The target is a DUF38 domain-containing protein from Cytophagales, possibly a single domain of it: MSQVTSDSQQLLFETSHSSLHQCDELERYILQFKGDSIHFRACELITFKRKVQKIDLVKLLDSETPDVEIVHMPHCDRIFAFTIEDVLELKELFAGAFTMLELNSMIHRQLVRRPF

The starting design is a 67-residue minibinder: PSPEEKLEMSLKVIGAIAERTEEVLSELSDIFEDAFNRGDYKKAAKVARLIDKTIDMFIKRSQRLLN

Here is the predicted structure of the unmutated complex.
Amino acid sequence: MSQVTSDSQQLLFETSHSSLHQCDELERYILQFKGDSIHFRACELITFKRKVQKIDLVKLLDSETPDVEIVHMPHCDRIFAFTIEDVLELKELFAGAFTMLELNSMIHRQLVRRPF
Amino acid sequence: PSPEEKLEMSLKVIGAIAERTEEVLSELSDIFEDAFNRGDYKKAAKVARLIDKTIDMFIKRSQRLLN
């Protein structure tokens, strides 16, 4: 799936153990995280980003609970256990990636189509 | 893109990451203070390491984006 065509993928942002690419084809995004590849439609990616942004570090760091967050991704029927360090890395990844998406969108809207 | 446009984009990305980093550090600082005040020094030490890592990630990323 993530290998459909490497030429059709644009890197949005990367961190030490993760990256997010935008597939040119159809609002598809590919998250690579510690060797896993997870494919998203735009709505699924936004939902996952919001889940990560809302992870309550106070509750996750409670000494009475495991220090991992269980995230179910129903679109690919997978369950992930993210450590606190994983959550921090994903927060960084999404901050960078969604800023790049915003900047790319602004450049596209403001592009002078016929300067030559 | 021009060198000036590349720099402007990098600074905007750094700014966005800085804002997120400040939010995370504020949350971790509150957790640290609470743990320390309760005498939970294992948790306080763990949170301190997470604070250090968070700062490290920001610095390293900022340096890369400016290269």
């Amino acid at each position: 799936m993530s290998q459909v065509t490497s030429d059709s993928q644009q890197l949005l942002f990367e961190t030490s153990h993760s990256s997010l690419h935008q597939c040119d084809e159809l609002e598809r995004y590919i998250l690579q995280f510690k060797g896993d590849s997870i494919h998203f439609r735009a709505c699924e990616l936004i939902t996952f980003k919001r889940k990560v942004q809302k992870i309550d570090l106070v509750k996750l760091l409670d000494s009475e609970t495991p220090d991992v967050e269980i995230v179910h991704m129903p679109h690919c029927d997978r369950i992930f256990a993210f450590t606190i360090e994983d959550v921090l890395e994903l927060k960084e990844l999404f901050a960078g990636a969604f800023t790049m998406l915003e900047l790319n969108s602004m450049i596209h809207r403001q592009l002078v189509r016929r300067p030559f | 893109p021009s060198p000036e446009e590349k720099l402007e984009m990098s600074l905007k990305v750094i700014g966005a990451i800085a804002e997120r980093t400040e939010e995370v550090l504020s949350e971790l600082s509150d957790i640290f203070e609470d743990a320390f005040n309760r005498g939970d020094y294992k948790k306080a030490a763990k949170v301190a390491r997470l604070i250090d890592k968070t700062i490290d990630m920001f610095i390293k990323r900022s340096q890369r984006l400016l290269n």

The site is mostly helical. Target L57, V58, L61, I84 and L88 offer a hydrophobic surface at one end, while A95, G96, T99, M100, L103 and I107 join the strand residue F13 at the other. Charged target residues include D56, D67, E85, E89, K91 and E92. The binder meets this surface with two helices.

All structures and binding effects here are computed, and only experiments could confirm them. Each round mutates the incumbent, the best design so far, and is judged against it.

## Round 1: I17->A

Would I17->A be worth keeping for binding? No, predicted binding declines. On binder helix 1, I17 rests against target F13, and with alanine the complex has no reliable pose. A lone methyl group is probably too short to cover the aromatic ring as isoleucine does.

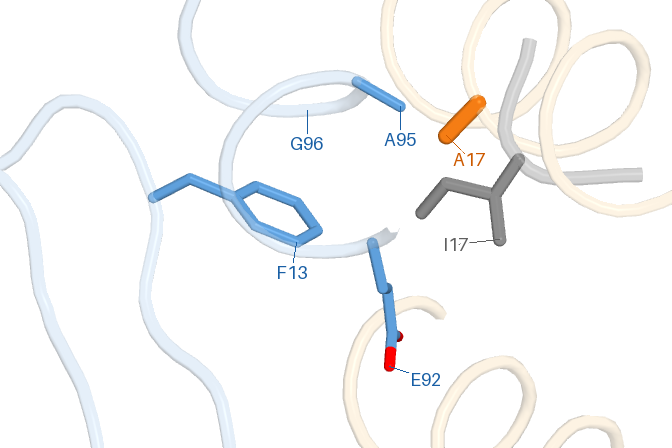
I17->A is shown with target F13, E92, A95 and G96, with the old side chain gray, the new one orange and target residues blue. Dashes in these pictures mark polar contacts in a single prediction; the text follows the consensus of the predictions, so the two can differ.

## Round 2: V47->R

What impact does V47->R have on binding strength? Predicted strength decreases. V47, on binder helix 2, only grazes target L61, yet the arginine variant cannot be placed with confidence. A long, charged side chain likely fits poorly beside this hydrophobic patch.

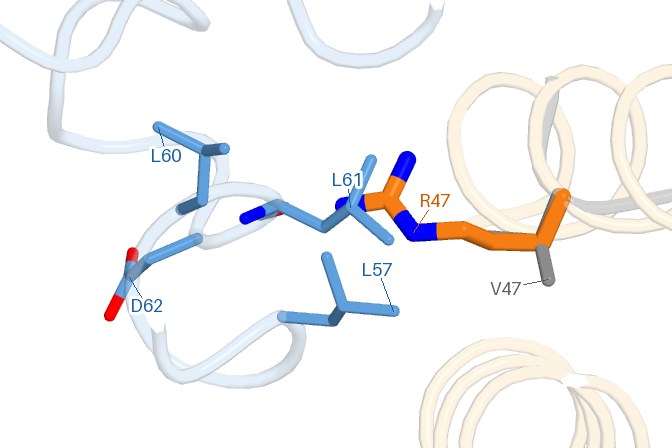
V47->R is laid onto the earlier design's pose, beside target L57, L60, L61 and D62.

## Round 3: L50->Q

True or false: L50->Q makes a weaker binder? True, it is predicted to be weaker. From binder helix 2, L50 nestles against target L61 and I84. Glutamine leaves the binding arrangement uncertain, plausibly because its amide would give up water without finding hydrogen-bond partners in those nonpolar side chains.

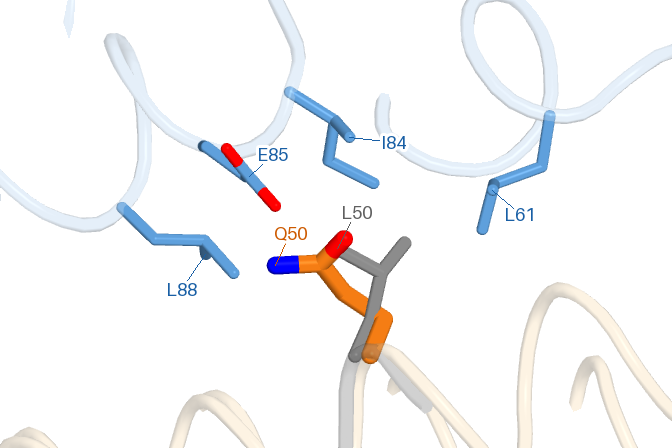
L50->Q appears with target L61, I84, E85 and L88.

## Round 4: V13->Y

Should V13->Y go forward in affinity maturation? No, it seems to undermine modelled binding. V13 on binder helix 1 sits among target F13, T99 and M100. No dependable pose emerges with tyrosine, which suggests that a space suited to compact valine cannot take a large ring.

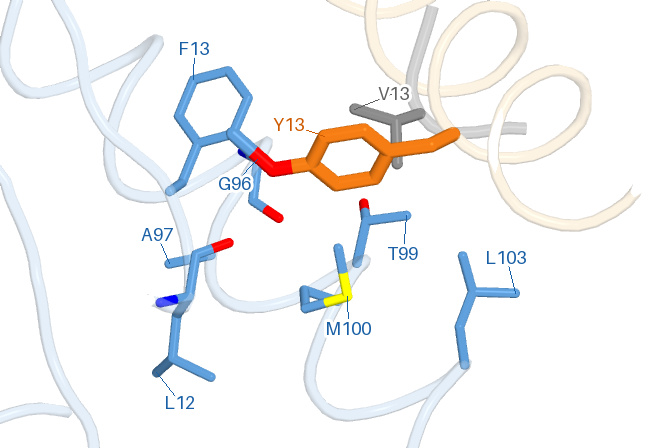
V13->Y is drawn among target residues including F13, G96, T99, M100 and L103.

## Round 5: I17->R

Is I17->R enhancing, neutral or detrimental to affinity? Detrimental, by prediction. Where isoleucine meets target F13, arginine gives no trustworthy placement. Since alanine also fares worse, the position appears to need nonpolar bulk, which a long side chain ending in a charge supplies poorly.

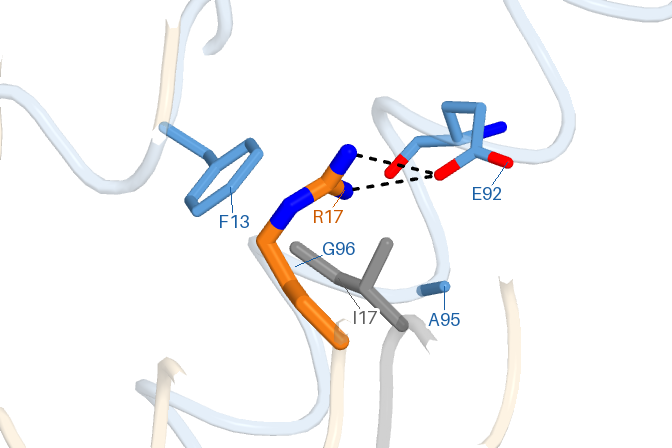
I17->R is shown beside target F13, E92, A95 and G96.

## Round 6: K43->W

What would you expect K43->W to do to binding? It is predicted to weaken it. K43 on binder helix 2 lies against target L61 and hydrogen-bonds to its backbone. The tryptophan variant has no settled pose, perhaps because a rigid ring cannot copy lysine's flexible reach.

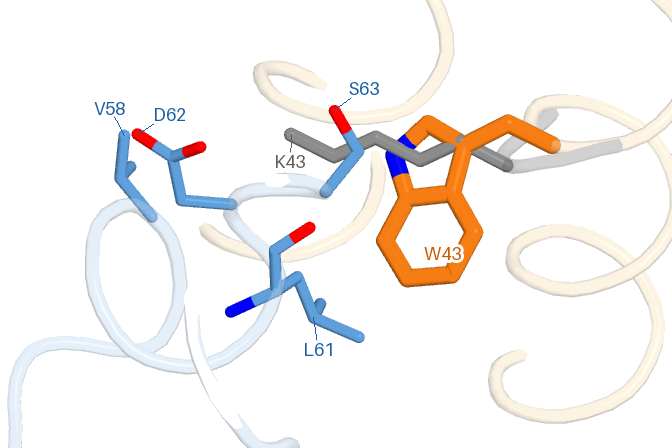
K43->W is overlaid on the earlier design's pose, with target V58, L61, D62 and S63.

## Round 7: M9->I

If M9->I were adopted, would it be worth keeping? Not especially; computed binding barely changes. On binder helix 1, methionine touches target L103 and I107, whereas isoleucine touches M100 and L103. One hydrophobic contact seems to stand in for another, and the starting design remains the incumbent.

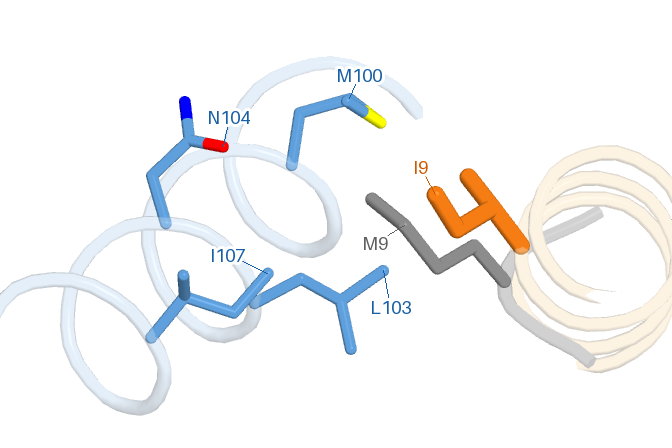
M9->I appears with target M100, L103, N104 and I107.

## Round 8: R61->D

How does R61->D affect binding strength? Predicted strength increases greatly, and this variant becomes the incumbent. R61 on binder helix 2 contacts target F13 and T15, hydrogen-bonds to the E14 backbone and forms a salt bridge with E92. Aspartate still touches F13 and T15, but now lies against E92, a like charge.

That looks unfavorable in isolation, but other contacts shift too. Binder R64 takes over the bond to the target E14 backbone and reaches T15, and binder L50 gains target L88, although binder E27 loses its bond to the target L57 backbone. The shorter side chain may let the helix settle better, outweighing the repulsion.

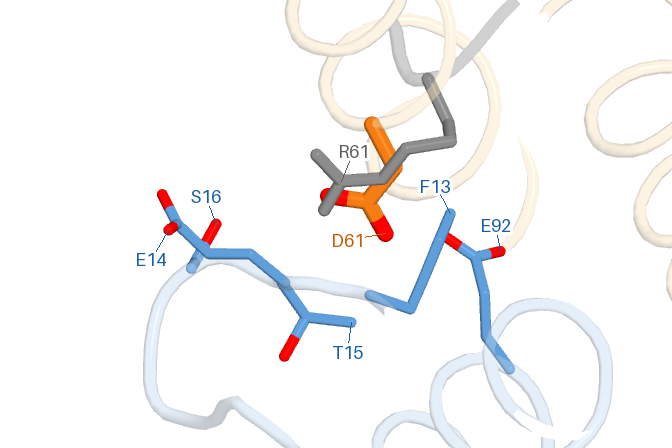
R61->D is drawn with target F13, E14, T15, S16 and E92.

## Round 9: I17->L

True or false: I17->L weakens the binder? False; its modelled binding hardly shifts, and the incumbent stays. Isoleucine now contacts target F13 and A95. Leucine keeps these and adds E92, while binder R64 slips off target T15. An aliphatic side chain of the same size appears to serve equally well.

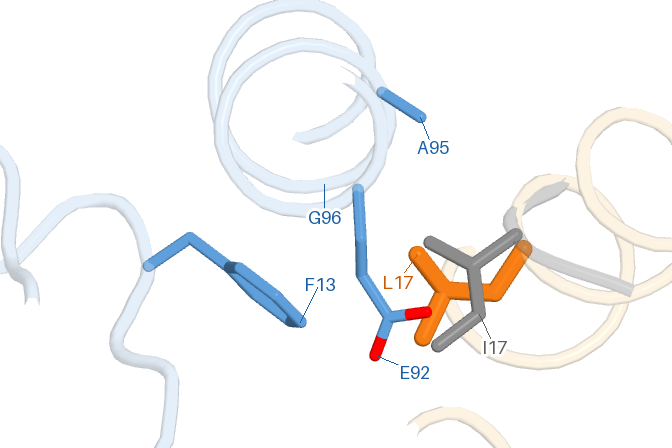
I17->L is shown near target F13, E92, A95 and G96.

## Round 10: R20->F

Does R20->F belong in an affinity-matured design? Yes, it boosts predicted binding and joins R61->D in the incumbent. On binder helix 1, arginine touches only target A95, while phenylalanine also lies along K91 and E92. Elsewhere, binder I31 leaves target L57, binder L50 leaves target L88, and binder K53 loses its salt bridge to target E85. The gain could reflect broader packing or the removal of a positive charge near target K91.

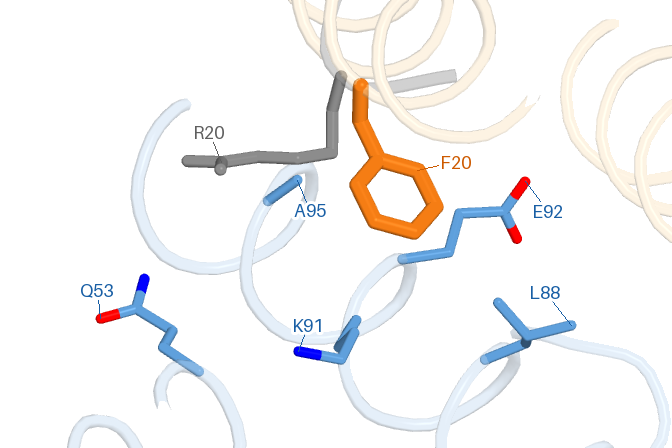
R20->F appears with target Q53, L88, K91, E92 and A95.

## Round 11: I17->W

How would you classify I17->W: enhancing, neutral or detrimental? Strongly detrimental to computed affinity. The incumbent's isoleucine fits among target F13, E92 and A95, but tryptophan yields no convincing complex. Its double ring is probably too large, so hydrophobicity alone seems insufficient here.

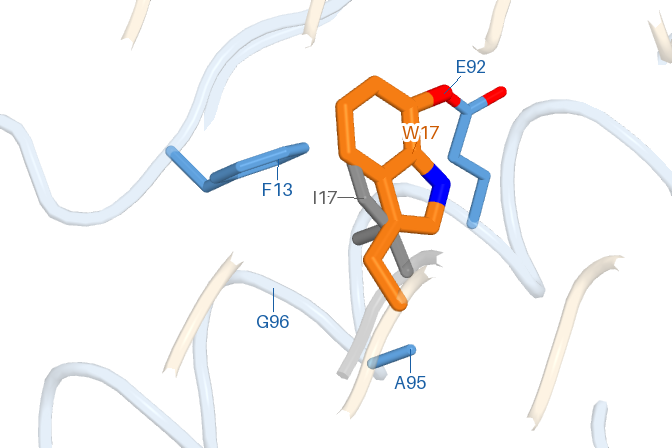
I17->W is drawn beside target F13, E92, A95 and G96.

## Round 12: K46->Q

What, if anything, would K46->Q do to binding? Next to nothing is predicted, so lysine stays. K46 on binder helix 2 leans on target L61 and forms a salt bridge with D67; glutamine merely brushes these and I84. Binder K43 gains a bond to the target L61 backbone and binder R64 a salt bridge to target E14, while binder L50 leaves target E85. These shifts may offset the lost charge pair, or it may contribute little.

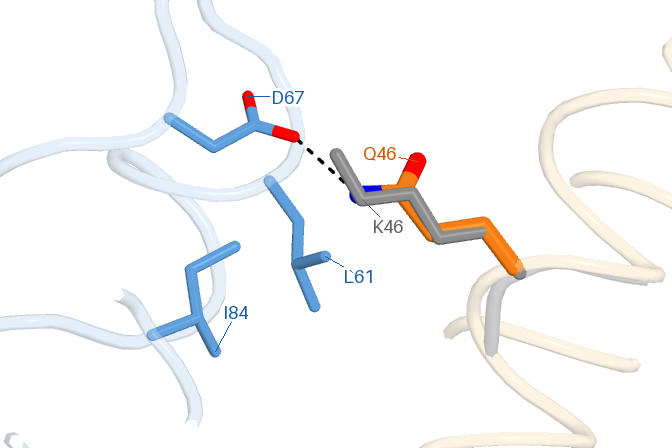
K46->Q is shown with target L61, D67 and I84.

## Round 13: F20->N

Would adopting F20->N pay off in binding? Not particularly; predicted binding is much the same, and phenylalanine stays. Asparagine keeps target K91 and A95 but loses E92. The binder's I31, L50 and K53 regain the contacts lost in round 10, while its R64 leaves target T15. Because a small polar residue does about as well, the earlier gain may owe more to removing arginine than to adding a ring.

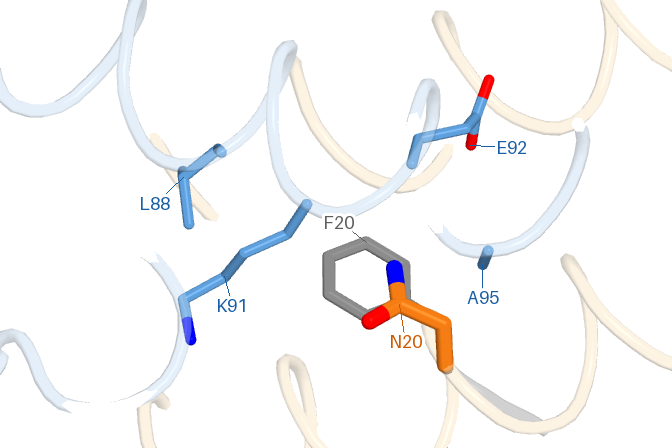
F20->N appears beside target L88, K91, E92 and A95.

## Round 14: F20->Y

What is the impact of F20->Y on binding strength? Computed strength is essentially unaffected, and the incumbent holds. Tyrosine keeps phenylalanine's contacts with target K91, E92 and A95 and hydrogen-bonds to the L88 backbone. Binder I31 regains target L57, while binder M57 loses target E92. The new bond may only repay the cost of taking the hydroxyl out of water.

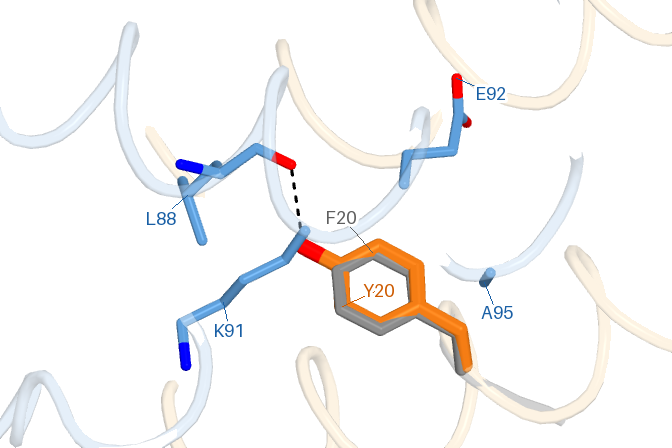
F20->Y is drawn with target L88, K91, E92 and A95.

## Round 15: K46->R

True or false: K46->R loosens binding? False; the prediction scarcely moves, and the mutation is not kept. Arginine preserves the salt bridge to target D67 and rests against that residue instead of L61. With lysine, glutamine and arginine performing alike, this position appears tolerant of long polar side chains.

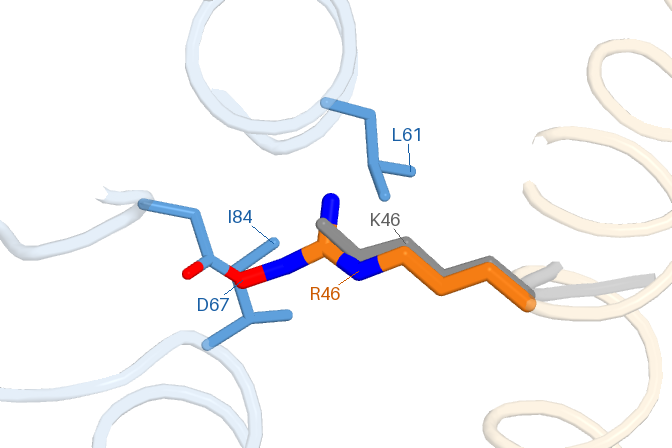
K46->R is shown near target L61, D67 and I84.

## Round 16: I17->Y

Should affinity maturation include I17->Y? No, it sharply undermines predicted binding. Tyrosine still touches target F13 and E92, even hydrogen-bonding to E92, but loses A95. Binder K53 and R64 gain salt bridges to target E85 and E14, respectively, while binder D61 and R64 lose their packing against target E92 and T15. The contacts alone do not explain so large a drop; as with tryptophan, the ring may crowd the site.

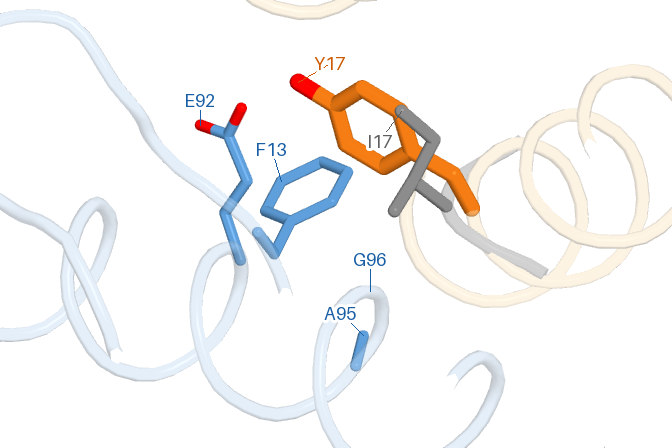
I17->Y appears with target F13, E92, A95 and G96.

## Round 17: V24->M

Is the effect of V24->M enhancing, neutral or detrimental? Neutral for modelled affinity, so valine stays. V24 on binder helix 1 contacts target L88. Methionine also reaches target L57, and binder L50 regains target L88. The extra packing may be offset by the cost of ordering a flexible side chain.

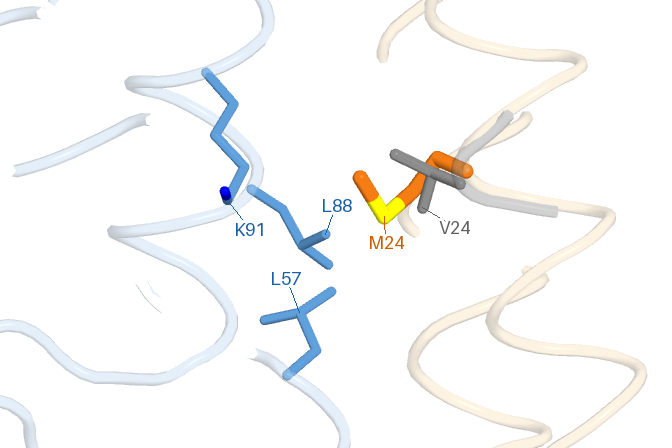
V24->M is drawn beside target L57, L88 and K91.

## Round 18: E27->D

What would you expect E27->D to do to binding strength? Probably nothing, according to the prediction, and glutamate stays. E27 on binder helix 1 touches target L57 but lies near the like charge of target D56. The shorter aspartate makes no lasting contact, and binder F20, I31 and L50 lose target A95, L61 and E85, respectively. Reduced repulsion might balance the lost packing.

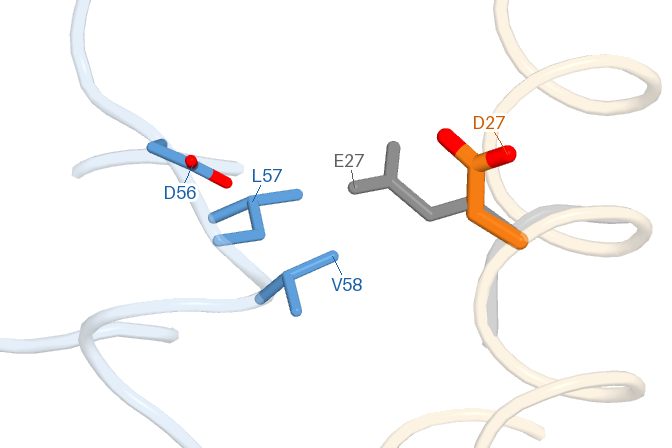
E27->D is shown with target D56, L57 and V58.

## The best design

The overall best carries R20->F + R61->D. It is predicted to bind far better than the start, with a confidently modelled interface.

Its sequence is: PSPEEKLEMSLKVIGAIAEFTEEVLSELSDIFEDAFNRGDYKKAAKVARLIDKTIDMFIKDSQRLLN

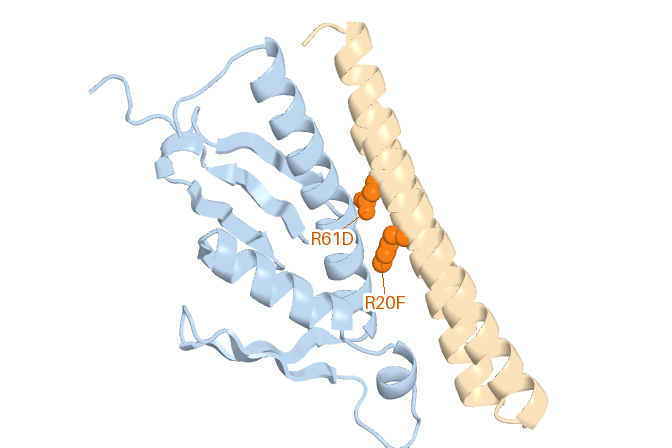
The whole final complex shows the target in pale blue and the binder in pale orange, with the side chains from R20->F + R61->D as orange spheres.

## What this target wants

The predictions favor compact aliphatic side chains at both ends of the interface. Binder V13 and I17 cover the area around target F13, and position 17 suits isoleucine or leucine, but not alanine, arginine or, above all, tryptophan or tyrosine. Around target L61, the predictions favor keeping binder V47, L50 and the flexible K43. They argue against tyrosine at binder position 13, tryptophan at 43, arginine at 47 and glutamine at 50.

Despite the site's many acidic residues, both predicted gains come from replacing a binder arginine. Short aspartate is strongly favored at position 61, and an uncharged residue at 20, where phenylalanine, tyrosine and asparagine perform similarly. Binder positions 9, 24, 27 and 46 tolerate the mutations tried without benefiting. Overall, the predictions appear to reward side chains of the right size and shape more than added hydrogen bonds or salt bridges.